# An antibody Fv against nif-specific ferredoxin III

The target is the nif-specific ferredoxin III of *Candidatus* Woesearchaeota, possibly a single domain of it.

Target sequence: MAELSIISLKVQTSITKAGKLWIPKYFLGCDEDKCISCGQCVQTCPRGVLKLDRIGTRIVSTISDPDNCIGCTACMNACKNQCIICAAKRL

Starting Fv, numbered sequentially along each chain: VH: EVQLQQSGAELVKPGASVKLSCKASGYTFTDYYMHWVKQRPGQGLEWIGLIVPSFGTTYYNEKFKTRATLTVDKSSSTAYMQLSSLTSEDSAVYYCARASRRSRYMIMDVWGTGTTVTVSS VL: QIVLTQSPALMAASPGEKVTITCSVSSSVSSISLHWYQQKSETSPKPWIYGASNLASGVPIRFSGSGSGTSYSLTISSLEAEDAATYYCQQSNDESDTFGGGTKLEIK

Predicted structure:
């Protein structure tokens, strides 16, 4: 509990295999206006939890299995149009 | 100039399959969705489905889902539609049509020349 | 599946007349998902009006589109001979697109 209070917003933290503290940032969503349906975020996700989903006139990235997202932000970093929003989980 | 060049007329027997092609030129093939649309003689337009060429994801009209297969070959900028278990009701003109991935409207802005399929009994 | 019903199916009008064709949608759709296409005999369809009211490139200003929810229309303020064609409405509001049955417009 004292270790968690280091973070001013009291967010979930994790530890690397080397024991280094880091903050997982989980997939929250996709800015529909910027997404071009390239699929790079889906392909890069190490846990395979994203898909392209058709919502009306748009085909965008969505999360199909949020409990398996590890908060690595690979999807956000792969997106050339900066569409992916990831955030820390607030306790 | 943006063009969608479709394959030539097909004469096929009932129960057979046909594979139609749609070759894109004049634009970046993977920047657009590709739709397929059916039109029987003297009748209206009917949506078959679409494919996202950059990733291969497909969406089908439920009416065609068990018989139609949409694919692409990115290296040749070509979309394909295979239709199986053909009947006389499948005698029609088949169009490919692109839609911009950057447009919020999903409008089919460029249509192919159409391929006539005739299913002879 | 969303059903689009166009009215009339067939009409004839004289040059200079105002023409209105309608598209009734079985359940409410967003206007950004409602489009119109023009098809002339022996040719591929062309985009004509998109998002209910926006004219596609090259479409004459005598054409207009309007509507929301379940009721949409295409209007020609003063008919010209070149407007003879079949007009289709189309929706893209859900995972499946559908077209109306078409309105064939002939010139007297």
């Amino acid at each position: 509990m004292a270790e968690l209070s280091i973070i001013s917003l009291k967010v979930q933290t994790s530890i690397t295999k080397a024991g280094k503290l880091w903050i997982p940032k989980y997939f929250l969503g996709c800015d529909e206006d910027k997404c071009i349906s390239c699929g790079q975020c889906v392909q890069t996700c190490p846990r395979g939890v994203l898909k392209l989903d058709r919502i009306g006139t748009r085909i965008v990235s969505t999360i199909s299995d949020p409990d398996n997202c590890i908060g690595c932000t690979a999807c956000m970093n792969a997106c050339k149009n900066q569409c992916i929003i990831c955030a820390a989980k607030r306790l | 100039e943006v063009q969608l060049q479709q394959s030539g007329a097909e004469l096929v027997k009932p129960g057979a399959s046909v594979k139609l092609s749609c070759k894109a030129s004049g634009y970046t093939f993977t920047d657009y969705y590709m739709h397929w649309v059916k039109q029987r003689p003297g009748q209206g337009l009917e949506w078959i489905g679409l494919i996202v060429p950059s990733f291969g994801t497909t969406y089908y009209n439920e009416k065609f889902k068990t018989r139609a297969t949409l694919t692409v070959d990115k290296s040749s900028s070509t979309a394909y539609m295979q239709l199986s278990s053909l009947t006389s009701e499948d005698s029609a003109v088949y169009y490919c049509a692109r839609a911009s991935r950057r447009s919020r409207y999903m409008i089919m802005d460029v249509w192919g020349t159409g391929t006539t399929v005739t299913v002879s009994s | 599946q969303i059903v689009l019903t166009q009215s009339p199916a067939l009409m004839a009008a004289s040059p200079g007349e105002k023409v209105t064709i309608t598209c009734s949608v079985s359940s409410s759709v967003s206007s950004i998902s409602l489009h119109w296409y023009q098809q002339k005999s022996e040719t591929s369809p062309k985009p004509w009006i998109y998002g209910a009211s926006n004219l596609a490139s090259g479409v004459p200003i005598r054409f207009s589109g309007s509507g929301s929810g379940t009721s949409y229309s295409l209007t020609i303020s003063s008919l010209e001979a070149e407007d003879a064609a079949t007009y289709y409405c189309q929706q893209s509001n859900d995972e499946s697109d559908t077209f109306g049955g078409g309105t064939k417009l002939e010139i007297k």

All structures and outcomes here come from computational predictions of the binding interface, and none has been measured.

## 1. Heavy Y33M

With heavy Y33M, the complex is predicted to form less readily. In CDR-H1, heavy Y33 hydrogen-bonds to target S37 and rests against target S37 and I59, whereas the methionine cannot be placed reliably. Losing both the ring and the hydroxyl probably accounts for the setback. The starting Fv remains the working design.

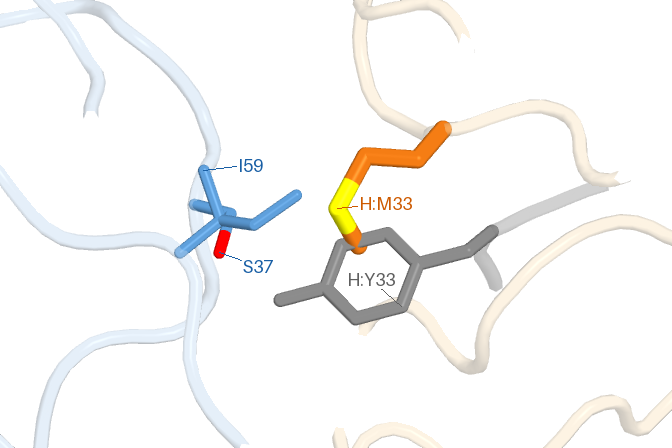
Heavy Y33M, with the old side chain in gray, the new one in orange, and target S37 and I59 in blue. These views use one predicted model apiece and draw its polar contacts as dashes; the text goes by what most predictions agree on, which may be fewer bonds.

## 2. Light N93H + D97Q

For light N93H + D97Q, the predicted outcome is a loss of affinity. In CDR-L3, light N93 only grazes target G56, while light D97 forms a salt bridge with target R54. Neither replacement has a dependable modelled position. The missing negative charge is a plausible cause, but this design cannot separate the two swaps. Both are dropped.

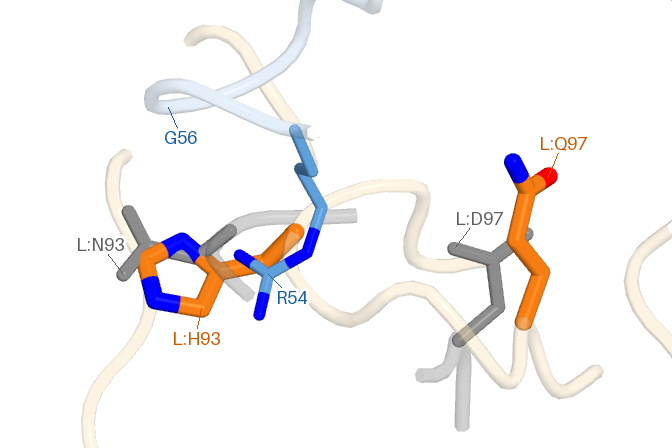
Light N93H + D97Q beside target R54 and G56.

## 3. Light I32V

In the light I32V variant, the modelled interaction is weakened. Light I32, in CDR-L1, just reaches target T57, and the placement of the valine, one carbon smaller, is uncertain. So marginal a contact does little to explain the loss. Isoleucine stays.

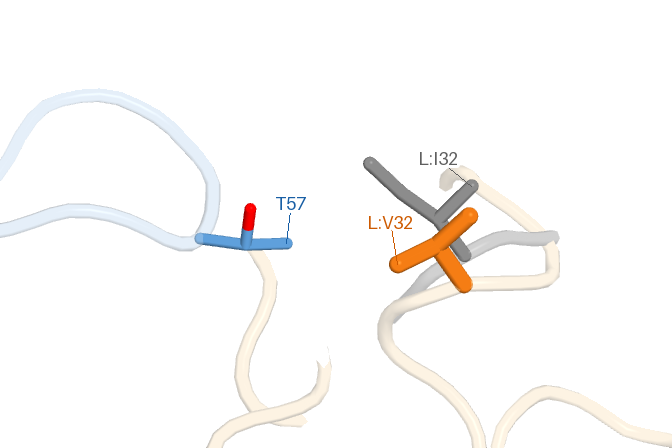
Light I32V beside target T57.

## 4. Heavy R101S

Heavy R101S is predicted to make the Fv bind better. In CDR-H3, the arginine lies against target I36 and hydrogen-bonds to its backbone. Serine gives up that bond but keeps the packing, and its own backbone bonds to target R58.

The backbone of heavy S103 also gains a hydrogen bond to target R58, and light D94 gains bonds to the backbone of target G56. Meanwhile, heavy R104 no longer holds its positive charge near target R58. A smaller, uncharged residue may let the loop settle more comfortably beside that target arginine. This becomes the working design.

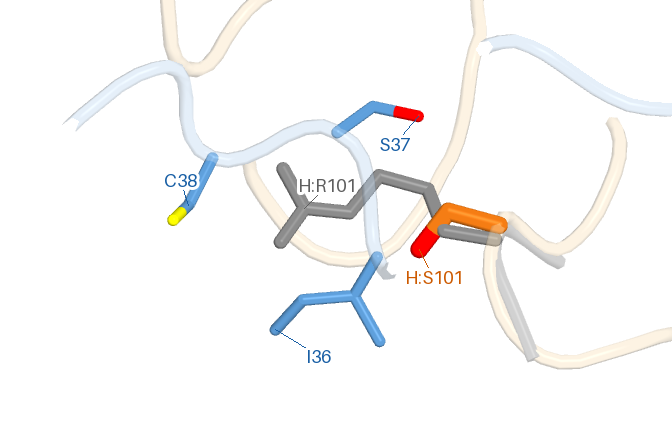
Heavy R101S with target I36, S37 and C38.

## 5. Light D97W

The light D97W variant is expected to bind far worse. The salt bridge from light D97 to target R54 is lost, and the prediction finds no trustworthy arrangement for tryptophan. A bulky, neutral ring is probably a poor substitute for a compact carboxylate facing arginine. The working design keeps aspartate.

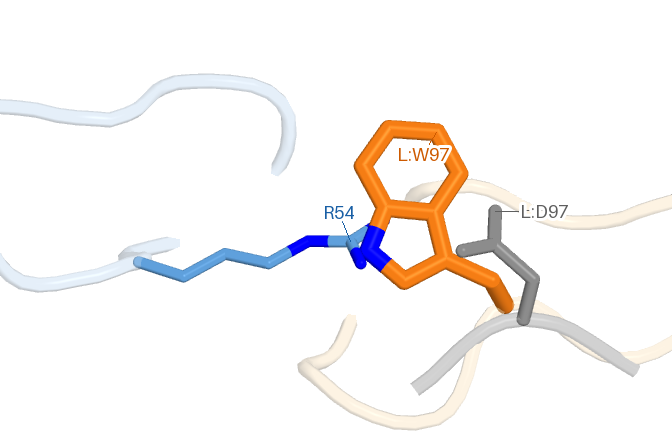
Light D97W, laid onto the earlier design's pose, beside target R54.

## 6. Light S92A

If the Fv takes light S92A, its complex is predicted to form more readily. In the working design, the backbone of this CDR-L3 serine hydrogen-bonds to target R54. Alanine, which lacks the hydroxyl, makes only glancing contact with target R54, G56 and T57. The contacts do not explain the gain, but the swap joins heavy R101S in the working design.

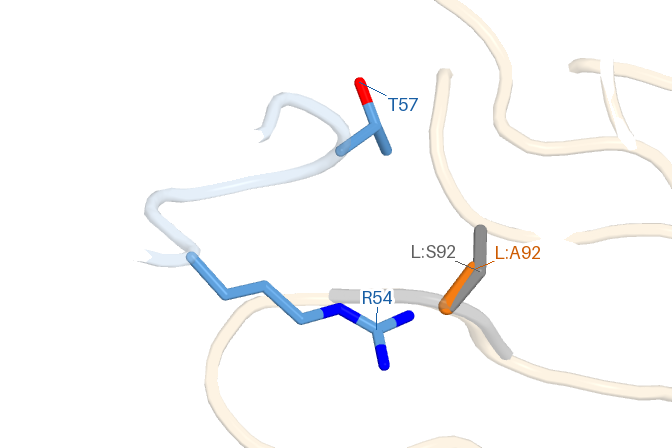
Light S92A with target R54 and T57.

## 7. Light E95T

For light E95T, the prediction is essentially no change in affinity. Glutamate and threonine both merely brush target R54 from CDR-L3. Unlike light D97, this acid forms no salt bridge with the arginine, which may be why its charge is dispensable. The swap is not kept.

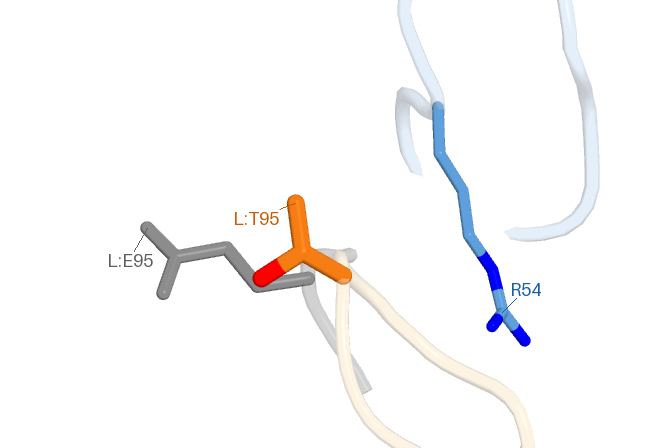
Light E95T beside target R54.

## 8. Heavy R104K

In the heavy R104K variant, the computed interaction is preserved. Both residues hydrogen-bond to target T57 through the CDR-H3 backbone. Lysine also retains the positive charge, so the target probably meets much the same chemistry. The working design is unchanged.

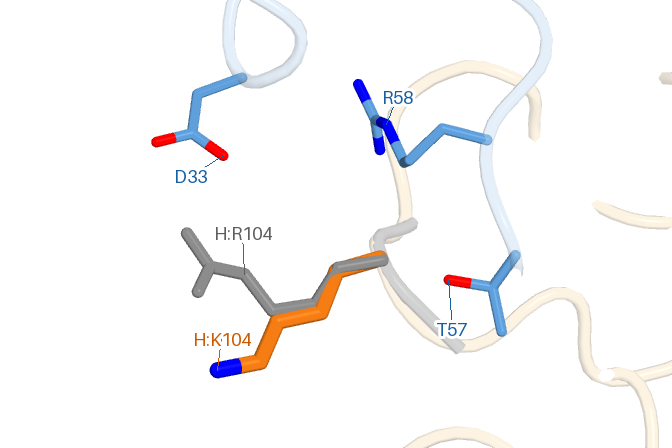
Heavy R104K with target D33, T57 and R58.

## 9. Light D97N

Light D97N is predicted to make the Fv bind far worse. Asparagine still hydrogen-bonds to target R54, but the salt bridge is gone. New hydrogen bonds, from heavy S101 to the backbone of target I36 and from the backbone of light A92 to target R54, do not compensate.

Because asparagine is nearly the size and shape of aspartate, this design points to charge as the important property. That reading also fits the losses in the designs carrying glutamine or tryptophan here. Aspartate is retained.

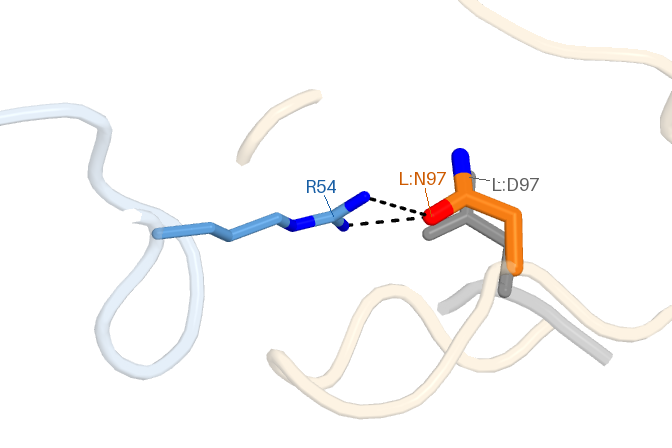
Light D97N beside target R54.

## 10. Heavy Y59D + light D94G

The heavy Y59D + light D94G variant is expected to bind worse. Heavy Y59, in CDR-H2, hydrogen-bonds to the backbone of target L52 and lies against target R54 and I59, all strand residues. Aspartate trades these contacts for a salt bridge with target R54. In CDR-L3, light D94 hydrogen-bonds to target R54 and G56, which glycine only skims.

The added salt bridge apparently cannot repay the lost packing and hydrogen bonds, although neither swap can be blamed alone. Both are set aside.

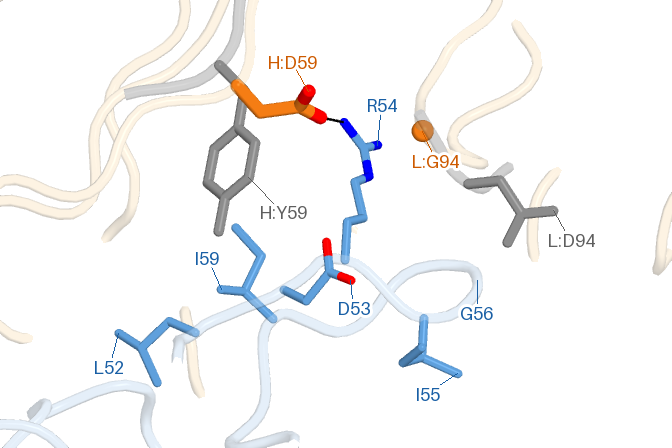
Heavy Y59D + light D94G with target L52, D53, R54, I55, G56 and I59.

## 11. Heavy T57S

With heavy T57S, the complex is predicted to form about as readily. Threonine and serine alike make faint contact with target L52 from CDR-H2, suggesting that the methyl group contributes little. Heavy F55 gains packing against Q43 in a target helix, without evident benefit. The working design keeps threonine.

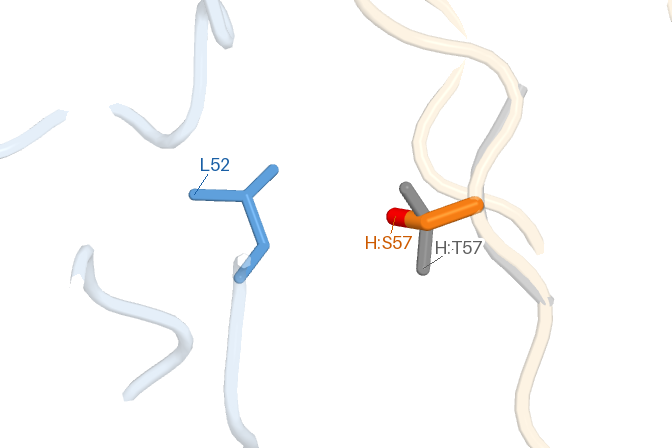
Heavy T57S beside target L52.

## 12. Heavy R104K + light S96P

For heavy R104K + light S96P, the predicted outcome is a gain of affinity. Heavy K104 keeps the backbone hydrogen bond to target T57. Light S96 grazes target R54, while proline has no persistent contact with the target. Nearby, the backbone of light A92 gains a bond to target R54, and that of light D94 loses its bonds to target R54 and G56.

Heavy R104K alone is neutral in design 8, which implicates the proline, either by itself or together with lysine. Proline restricts the backbone and may favor a useful shape of CDR-L3, though the contacts do not establish this. Both swaps enter the working design.

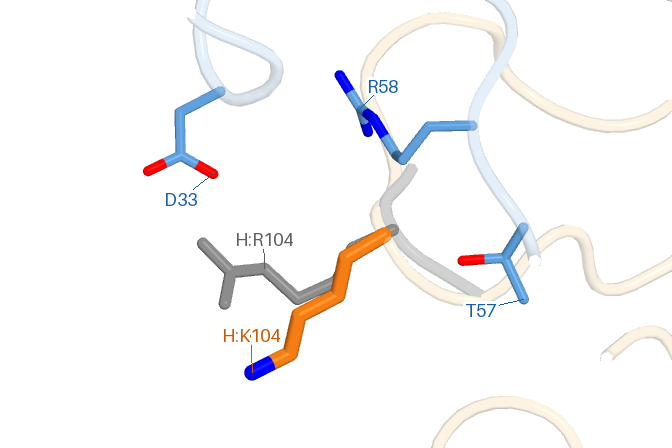
The heavy R104K swap of this pair, with target D33, T57 and R58.

## 13. Light E95T

When light E95T is made in the new working design, the modelled interaction is again preserved. Glutamate now has no lasting contact with the target, and threonine only just reaches target R54. As in design 7, this side chain appears peripheral. Glutamate stays.

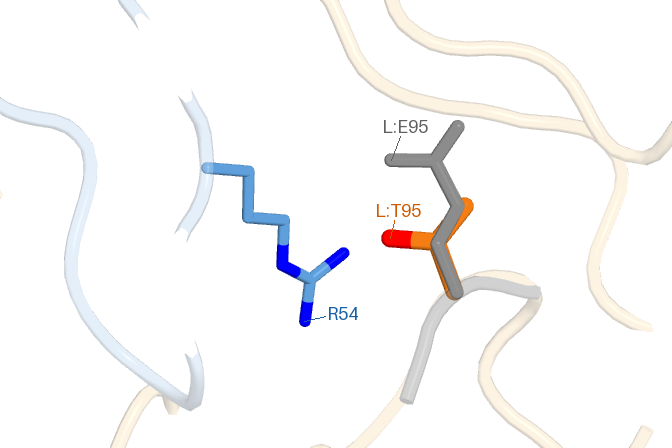
Light E95T in the updated Fv, beside target R54.

## 14. Heavy S101V

Heavy S101V makes the Fv bind better in the prediction. Both serine and valine sit against target I36, so the partner is unchanged. Valine's branched, nonpolar side chain probably suits isoleucine better than a hydroxyl does, while remaining compact and uncharged compared with the original arginine. The swap is carried forward.

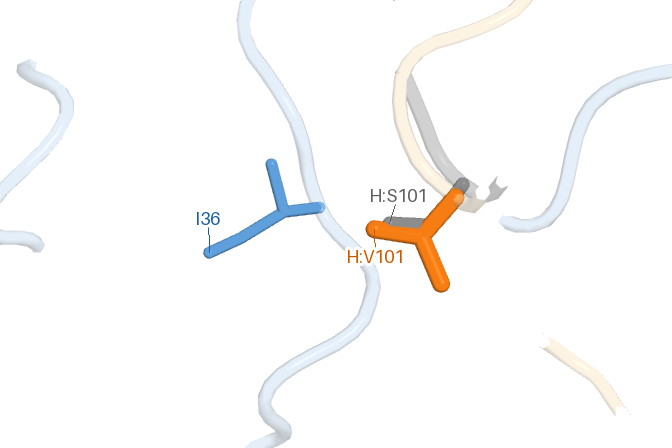
Heavy S101V beside target I36.

## 15. Light S31N

The light S31N variant is expected to bind about equally well. Neither serine nor asparagine holds a contact with the target from this CDR-L1 position, consistent with an exchange of small polar residues outside the interface. The swap is not adopted.

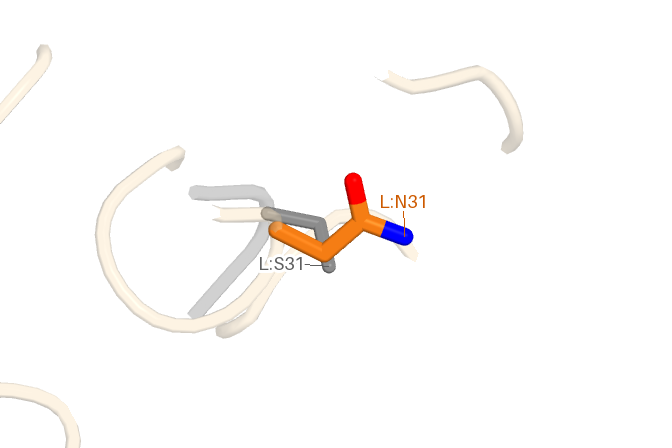
Light S31N, with no target residue close enough to be drawn.

## The final design

Design 14 is the best overall, carrying heavy R101V + R104K and light S92A + S96P relative to the start. It is predicted to bind far better than the starting Fv, with moderate confidence in the modelled interface.

Final Fv: VH: EVQLQQSGAELVKPGASVKLSCKASGYTFTDYYMHWVKQRPGQGLEWIGLIVPSFGTTYYNEKFKTRATLTVDKSSSTAYMQLSSLTSEDSAVYYCARASVRSKYMIMDVWGTGTTVTVSS VL: QIVLTQSPALMAASPGEKVTITCSVSSSVSSISLHWYQQKSETSPKPWIYGASNLASGVPIRFSGSGSGTSYSLTISSLEAEDAATYYCQQANDEPDTFGGGTKLEIK

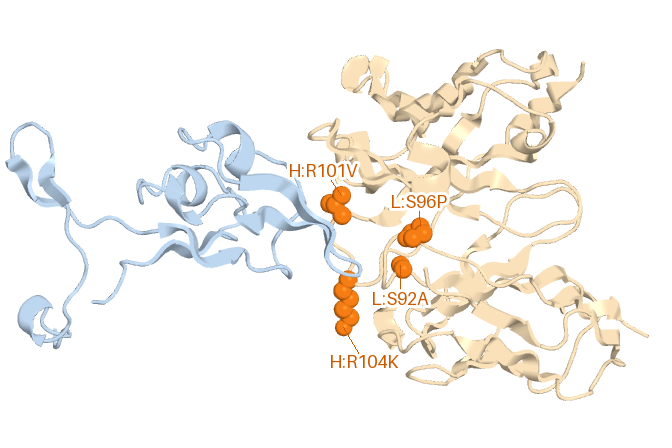
The final complex, with the target in pale blue, the Fv in pale orange, and side chains that differ from the start as orange spheres.

## What this target wants from a binder

The predictions most clearly favor a negative charge at light 97, where aspartate pairs with target R54. They also favor keeping the tyrosines at heavy 33 and 59, which combine packing against target I59 with hydrogen bonds to target S37 and L52, respectively. The evidence for heavy Y59 comes only from a paired swap.

Heavy L50, V52 and M106 add nonpolar contacts around target I59, and heavy F55 covers target G39, V42 and L52. Heavy S54 bonds to the backbone of target S37, and heavy R102 lies against target I36. These positions help carry the modelled interface, but no swap tests them.

At heavy 101, facing target I36, the predictions prefer a compact, uncharged residue, with valine the best of those tried. They also favor alanine at light 92 and proline at light 96, the latter seen only alongside heavy K104. Light 31, light 95 and heavy 57 tolerate the swaps tried.

The changes to avoid are neutralizing light D97, replacing heavy Y33 with methionine, shortening light I32 to valine, and giving up the contacts of heavy Y59 and light D94 together for another salt bridge.